User: The target is a dienelactone hydrolase domain-containing protein from the Terrabacteria group: MQHTAKVAVMGYCMGGALTVLAAVHVSELDAAVCWYGVPPEAAGDTSTIAIPFQGHFALNDAFFPIDQADALEAKLEAGNVTYECYRYEAQHAFGNENNDIYDPVATQQAWERSLAFLSTHLLANPTANP

The starting binder is a nanobody: QVQLQESGGGLVQPGGSLRLSCAASGRISSSDWMSWFRQAPGKEREFVAVANWARGIKFYADSVQGRFTVSRDDAKNTVYLQMNSLKPEDTAVYYCAILEQLGEFILGVYWGQGTQVTVSA

The predicted pose of the binder on its target:
């Protein structure tokens, strides 16, 4: 199966926050996956996101407190965005294996969900010809 | 730009083994994520395995844990899926994928064409 012309962005921490902003501002993206990052509300109106969005957030995140993810999800809902948001009993950067707070169980779950999501939205049944 | 080609599928009896190969046309970094998926007729795609060798991470779906193993050969730019103790439930088209890591982002996902594995008496 040949790679389609569809493009996604996935990012972690600050890269996660930047991924949310890319979903708001970059019309060429086809899907976005964010791990434990939330941008400032002033940087973009996430209710305007027009692509499938998936978020993975840590309940005990001291850098991006969970109420920021709650506010983000409320905006996605208000915008009727196609989205999935998952919360893990974990701390910020739970997916970084070089950190004392690394959580391999949460990381595996988030990877399984990320890959399933990307497969659904990037590897769709027959792509229109060029 | 990376093109992937799976091979090594075929018909095998229950309890048998197969080794799938995923050969890449472009350079594969140990920092990239390599994944295997499968799709049985009429079902959704199912995660099988994912690995990142630079980070020392390998995850397997519960349904294949202990039976399937991922490995790679850097010289051949190839990733393998060793499948042991095969069951009829493992019948599917198997796909490999590369998720290209760039800094803190994954910016590209490349999928192979798939190889059929059939486990039947």
């Amino acid at each position: 199966m040949q790679h389609t012309a569809k493009v996604a962005v996935m990012g972690y921490c600050m890269g996660g926050a930047l991924t949310v902003l890319a979903a708001v501002h970059v019309s060429e993206l086809d899907a976005a996956v964010c791990w434990y990052g939330v941008p400032p509300e002033a940087a973009g109106d996430t209710s305007t996101i027009a692509i499938p969005f998936q978020g993975h957030f840590a309940l005990n995140d001291a850098f991006f407190p969970i109420d920021q993810a709650d506010a983000l999800e409320a905006k996605l809902e208000a915008g009727n965005v196609t989205y999935e948001c998952y919360r893990y009993e974990a701390q910020h950067a739970f997916g970084n294996e070089n950190n004392d707070i690394y959580d391999p169980v949460a990381t595996q779950q988030a990877w399984e969900r990320s890959l399933a999501f990307l497969s659904t939205h990037l590897l769709a049944n027959p792509t229109a010809n060029p | 730009q990376v093109q992937l080609q799976e091979s090594g599928g075929g018909l095998v009896q229950p309890g048998g083994s197969l080794r799938l190969s995923c050969a890449a046309s472009g350079r594969i970094s140990s920092s990239d994520w390599m994944s295997w998926f499968r799709q049985a007729p009429g079902k959704e795609r199912e995660f099988v395995a994912v690995a990142n060798w630079a980070r020392g991470i390998k995850f397997y779906a519960d349904s294949v844990q202990g039976r399937f193993t991922v490995s790679r050969d850097d010289a051949k730019n190839t990733v393998y899926l060793q499948m042991n103790s095969l069951k009829p439930e493992d019948t599917a088209v198997y796909y490999c994928a590369i998720l290209e890591q760039l800094g803190e982002f994954i910016l590209g996902v490349y999928w192979g064409q798939g190889t059929q594995v059939t486990v039947s008496a």

Where does it sit?

Expert: Its framework and CDR2 cover the target's helical stretch from Thr107 to Leu122, CDR2 also reaches the target's loop residue Glu97, and CDR3 meets the target strand at Val9 and Met10. Numbering is sequential along each chain, without an antibody scheme. All structures and binding effects here are computed, not measured.

User: Does L107A give stronger predicted binding than the starting design?

Expert: No, predicted binding weakens. Leu107 in CDR3 rests against target Val9, and with alanine the complex has no reliable pose. Losing that hydrophobic contact may be costly in this background.

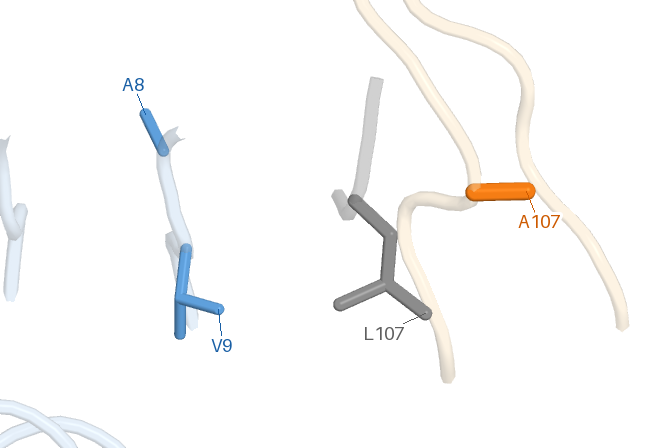
L107A overlaid on the earlier pose near target Ala8 and Val9, with the old side chain gray, the new orange and target residues blue. These views use one predicted model apiece and draw its polar contacts as dashes; the text goes by what most predictions agree on, which may be fewer bonds.

User: Is E104D+L107A+V109I predicted to be the better binder?

Expert: Yes, predicted better, and it becomes the working design. In CDR3, Glu104 only grazes the target, whereas Asp104 forms a backbone-to-backbone hydrogen bond with target Tyr12. Ile109 adds target Leu118 to valine's contact with Leu122. Ala107 makes no lasting contact, and binder Ile106 loses target Trp111. The other two substitutions may offset the alanine, but neither can be credited alone.

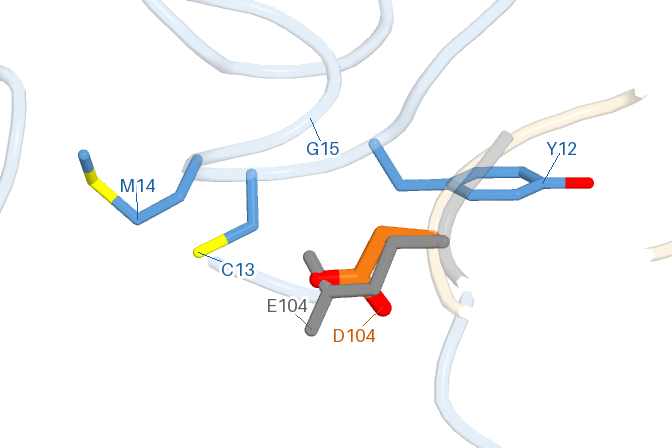
E104D beside target Tyr12, Cys13, Met14 and Gly15.

User: Does W33D+D104L+I109V improve modelled binding?

Expert: No, it is a large predicted regression, with no dependable pose. It replaces CDR1's Trp33, which lies against target Trp111, with a charged residue, and undoes the pairing of Asp104 and Ile109 with the target. Their individual costs cannot be separated.

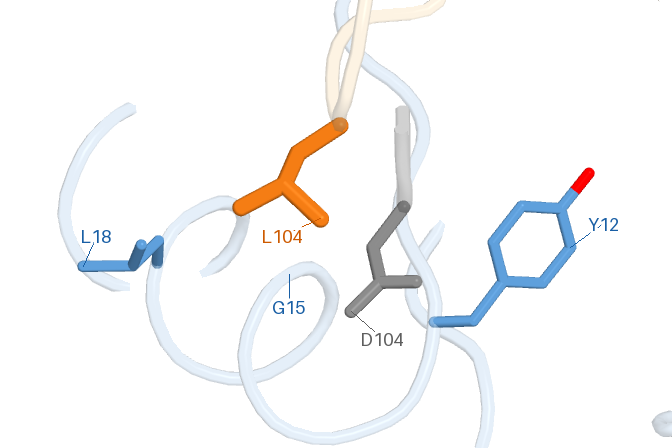
D104L overlaid on the earlier pose near target Tyr12, Gly15 and Leu18.

User: Would F105M make predicted binding worse or better?

Expert: Better, so the working design takes it on. Phe105 in CDR3 touches target Val9, Gly15 and Leu18, and methionine keeps only the latter two. A slimmer, flexible chain may fit more easily against the helix at Gly15.

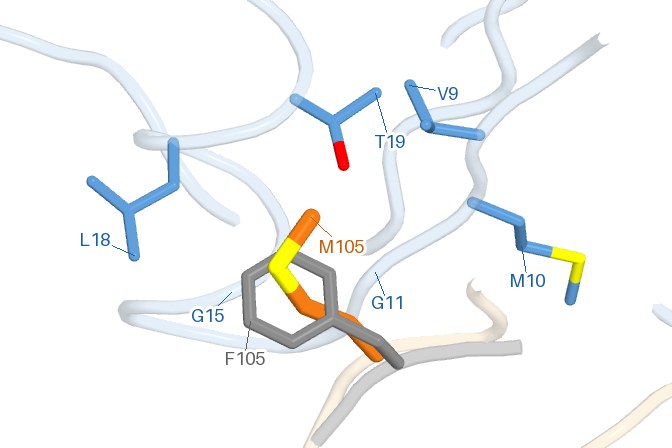
F105M among target Val9, Met10, Gly11, Gly15, Leu18 and Thr19.

User: Is predicted binding preserved with F59A?

Expert: No, it is greatly reduced. Phe59 in CDR2 covers target Thr107, Gln108 and Trp111, while the alanine variant finds no trustworthy pose. A methyl group probably cannot replace the ring across that helical surface.

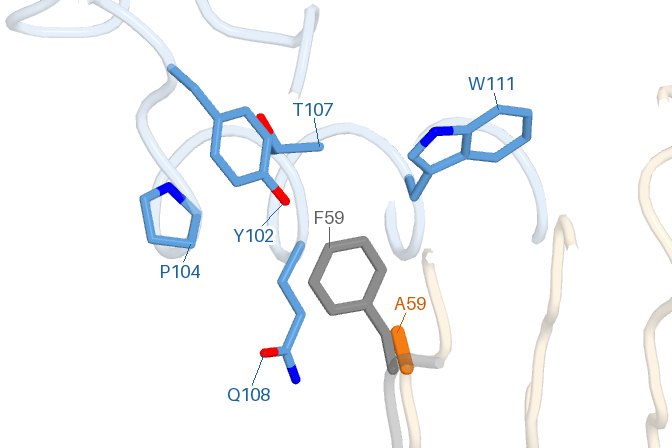
F59A near target Tyr102, Pro104, Thr107, Gln108 and Trp111.

User: Weaker or stronger in the predictions: the binder with Q101E?

Expert: Stronger, and it joins the working design. Gln101 in CDR3 hardly meets target Tyr12, but glutamate hydrogen-bonds to it and packs against it. Binder Asp104 also gains packing on Tyr12, while Met105 loses target Leu18. The carboxylate plausibly makes a better partner for the tyrosine hydroxyl.

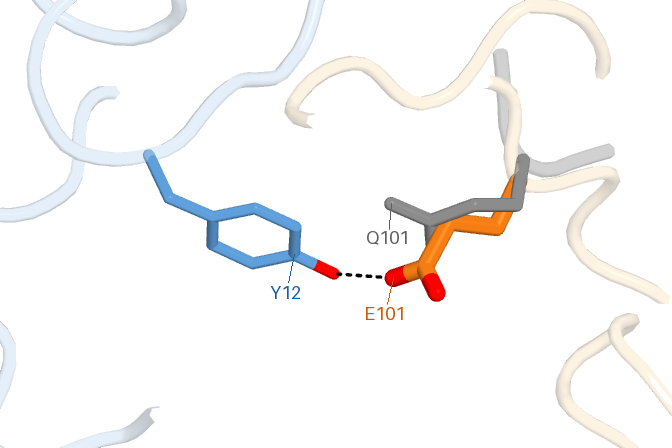
Q101E beside target Tyr12.

User: Does F59Y strengthen predicted binding over the working design?

Expert: No, modelled binding weakens. Tyrosine keeps phenylalanine's contacts and adds a hydrogen bond to target Tyr102, so the contacts do not explain the decline. An extra hydrogen bond need not be a net gain.

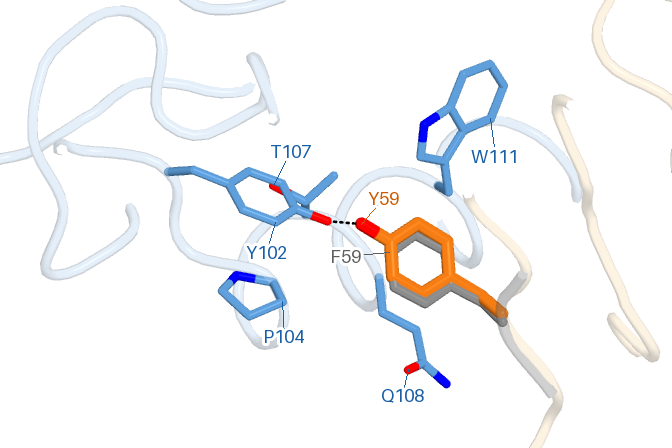
F59Y near target Tyr102, Pro104, Thr107, Gln108 and Trp111.

User: Is V50F+R55F+F59L expected to bind better?

Expert: No, it is predicted far worse, with no credible pose. All three sit in CDR2: Val50 touches target Leu115, Arg55 forms a salt bridge with target Glu97, and Phe59 covers the helix. Crowding, lost charge or the missing ring could each contribute.

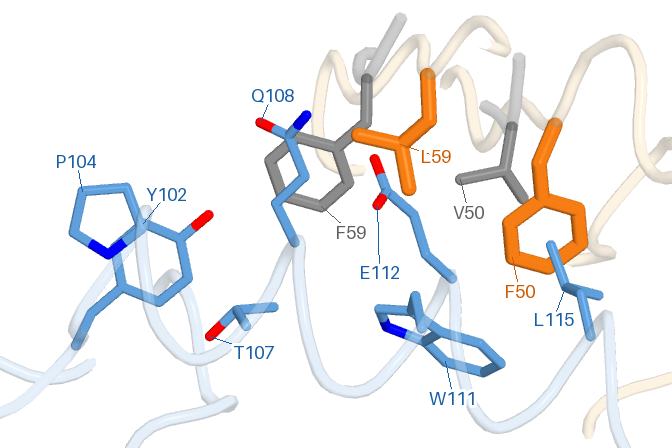
F59L and V50F near target Tyr102, Pro104, Thr107, Gln108, Trp111, Glu112 and Leu115.

User: Does I57R represent a predicted improvement?

Expert: No, a large regression in computed binding. Ile57 in CDR2 leans on target Glu97. Arginine keeps that contact and adds target Tyr102, while binder Met105 and Ile109 regain target Leu18 and Leu122. The arginine forms no salt bridge, and the contacts leave the drop unexplained.

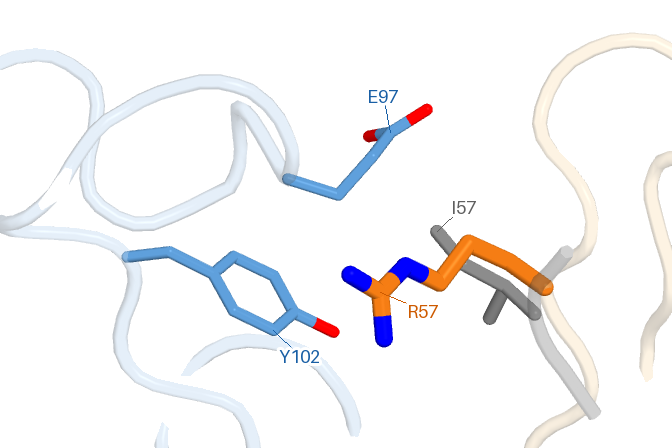
I57R beside target Glu97 and Tyr102.

User: Hypothetically, would R55L make modelled binding worse or better?

Expert: Much worse, and the pose becomes uncertain. Besides its salt bridge to target Glu97, Arg55 hydrogen-bonds to the backbone of target Gly95. Leucine can do neither, which likely removes the grip on this loop.

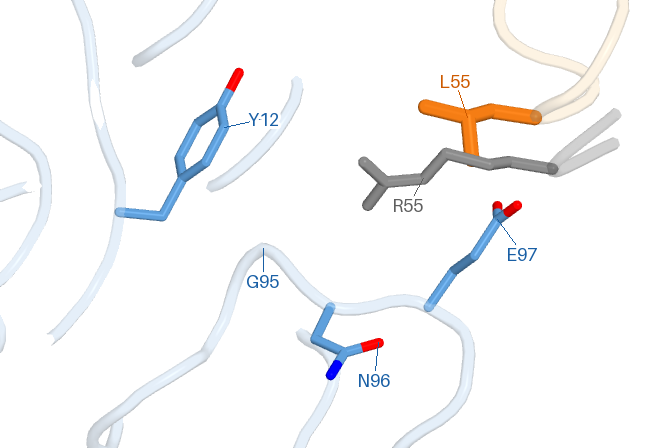
R55L near target Tyr12, Gly95, Asn96 and Glu97.

User: Does predicted binding hold up with M105Y?

Expert: No, it falls sharply. Methionine sits against target Gly15, whereas tyrosine only brushes target Met10, Gly11 and Tyr12. Since phenylalanine also trails methionine, a rigid ring seems less suited here, and the hydroxyl may add a penalty.

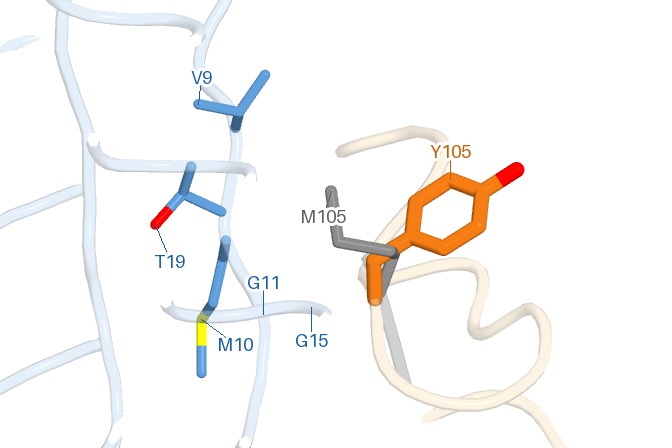
M105Y among target Val9, Met10, Gly11, Gly15 and Thr19.

User: With L99S, is predicted binding weaker or stronger?

Expert: Much weaker, with no reliable pose. Leu99 in CDR3 nestles against target Trp111 and Leu115. Small, polar serine presumably leaves that hydrophobic patch poorly covered.

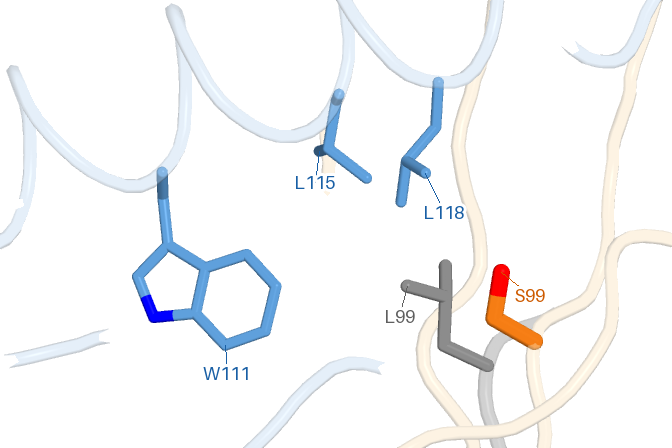
L99S near target Trp111, Leu115 and Leu118.

User: Does D104V bring stronger computed binding?

Expert: No, predicted binding weakens greatly, and no clear pose emerges. In the working design, Asp104 packs against target Tyr12, pairs with its backbone and hydrogen-bonds to the backbone of target Gly15. Valine's nonpolar side chain cannot make that last bond, a likely cause.

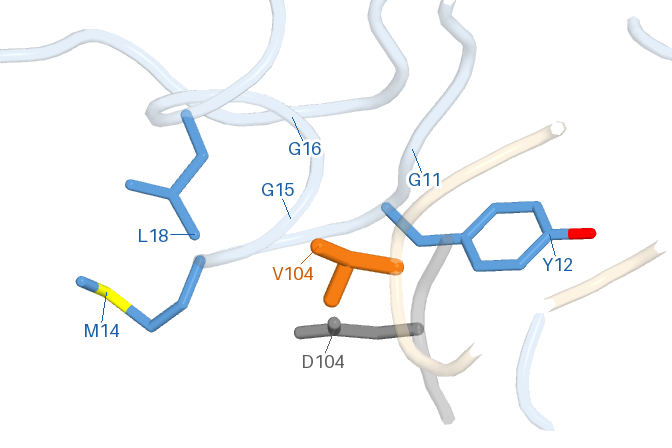
D104V overlaid on the earlier pose near target Gly11, Tyr12, Met14, Gly15, Gly16 and Leu18.

User: Is the I106T variant predicted to be the better binder?

Expert: No, predicted far worse, without a dependable pose. Ile106 in CDR3 pairs backbones with target Met10 and packs against it. Threonine is also branched but smaller and polar, suggesting that the pairing needs hydrophobic support.

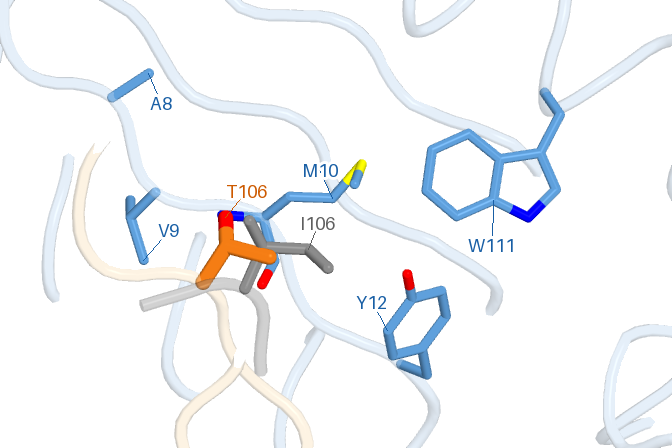
I106T near target Ala8, Val9, Met10, Tyr12 and Trp111.

User: Does S35P improve predicted binding?

Expert: No, it is computed to be about the same, so the working design keeps serine. Both residues touch target Leu115 from CDR1, so this contact apparently does not need the hydroxyl.

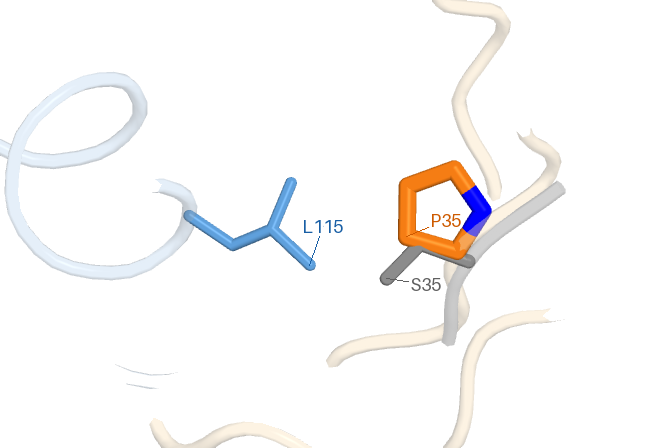
S35P beside target Leu115.

User: Would D104M make the binder worse or better in the predictions?

Expert: Much worse. Methionine retains the backbone pairing with target Tyr12 but loses the packing there and the hydrogen bond to target Gly15, although binder Met105 gains target Val9. Together with valine's result, this suggests that aspartate's side chain matters beyond the backbone pairing.

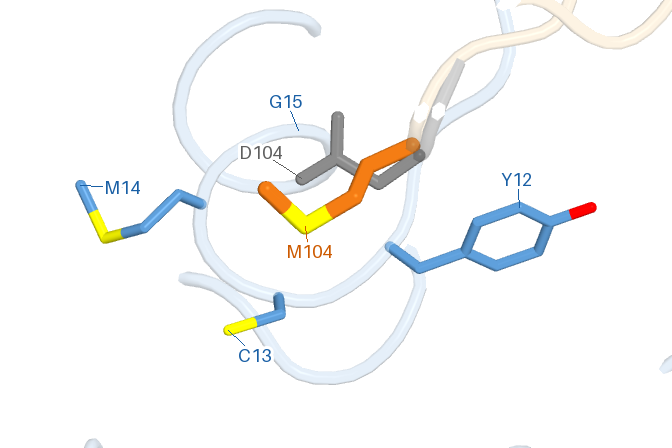
D104M beside target Tyr12, Cys13, Met14 and Gly15.

User: Which design comes out best, and what does this target want?

Expert: The best carries Q101E+E104D+F105M+L107A+V109I, all in CDR3. It has a confidently modelled interface and is predicted to bind far better than the starting design.

Its sequence is: QVQLQESGGGLVQPGGSLRLSCAASGRISSSDWMSWFRQAPGKEREFVAVANWARGIKFYADSVQGRFTVSRDDAKNTVYLQMNSLKPEDTAVYYCAILEELGDMIAGIYWGQGTQVTVSA

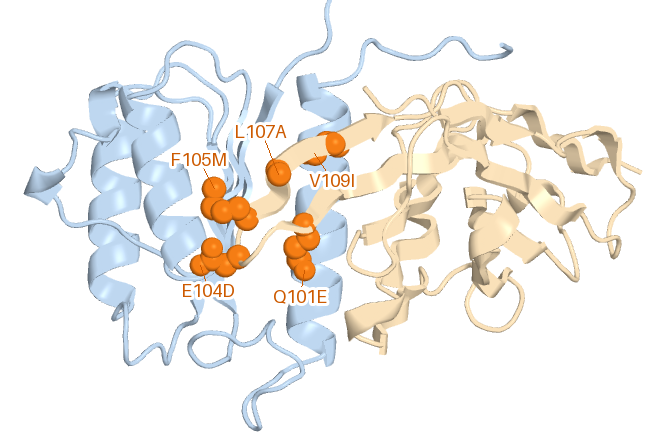
The final complex, with the target pale blue, the binder pale orange and side chains that differ from the start as orange spheres.

In CDR3, the predictions favor acidic Glu101 and Asp104 by target Tyr12, flexible Met105 against target Gly15, and hydrophobic Ile106 along target Met10. Over the target helix bearing Trp111 and Leu115, they favor binder Phe59's plain ring and Leu99's hydrophobic bulk. At the target's Glu97 loop, they favor Arg55's positive charge with Ile57 beside it. Binder Trp33 and Ile109 also contact the helix, though neither is tested alone.

The predictions argue against nonpolar residues at binder positions 55 and 104, small polar ones at 99 and 106, aromatic rings at 105, arginine at 57, and alanine or tyrosine at 59.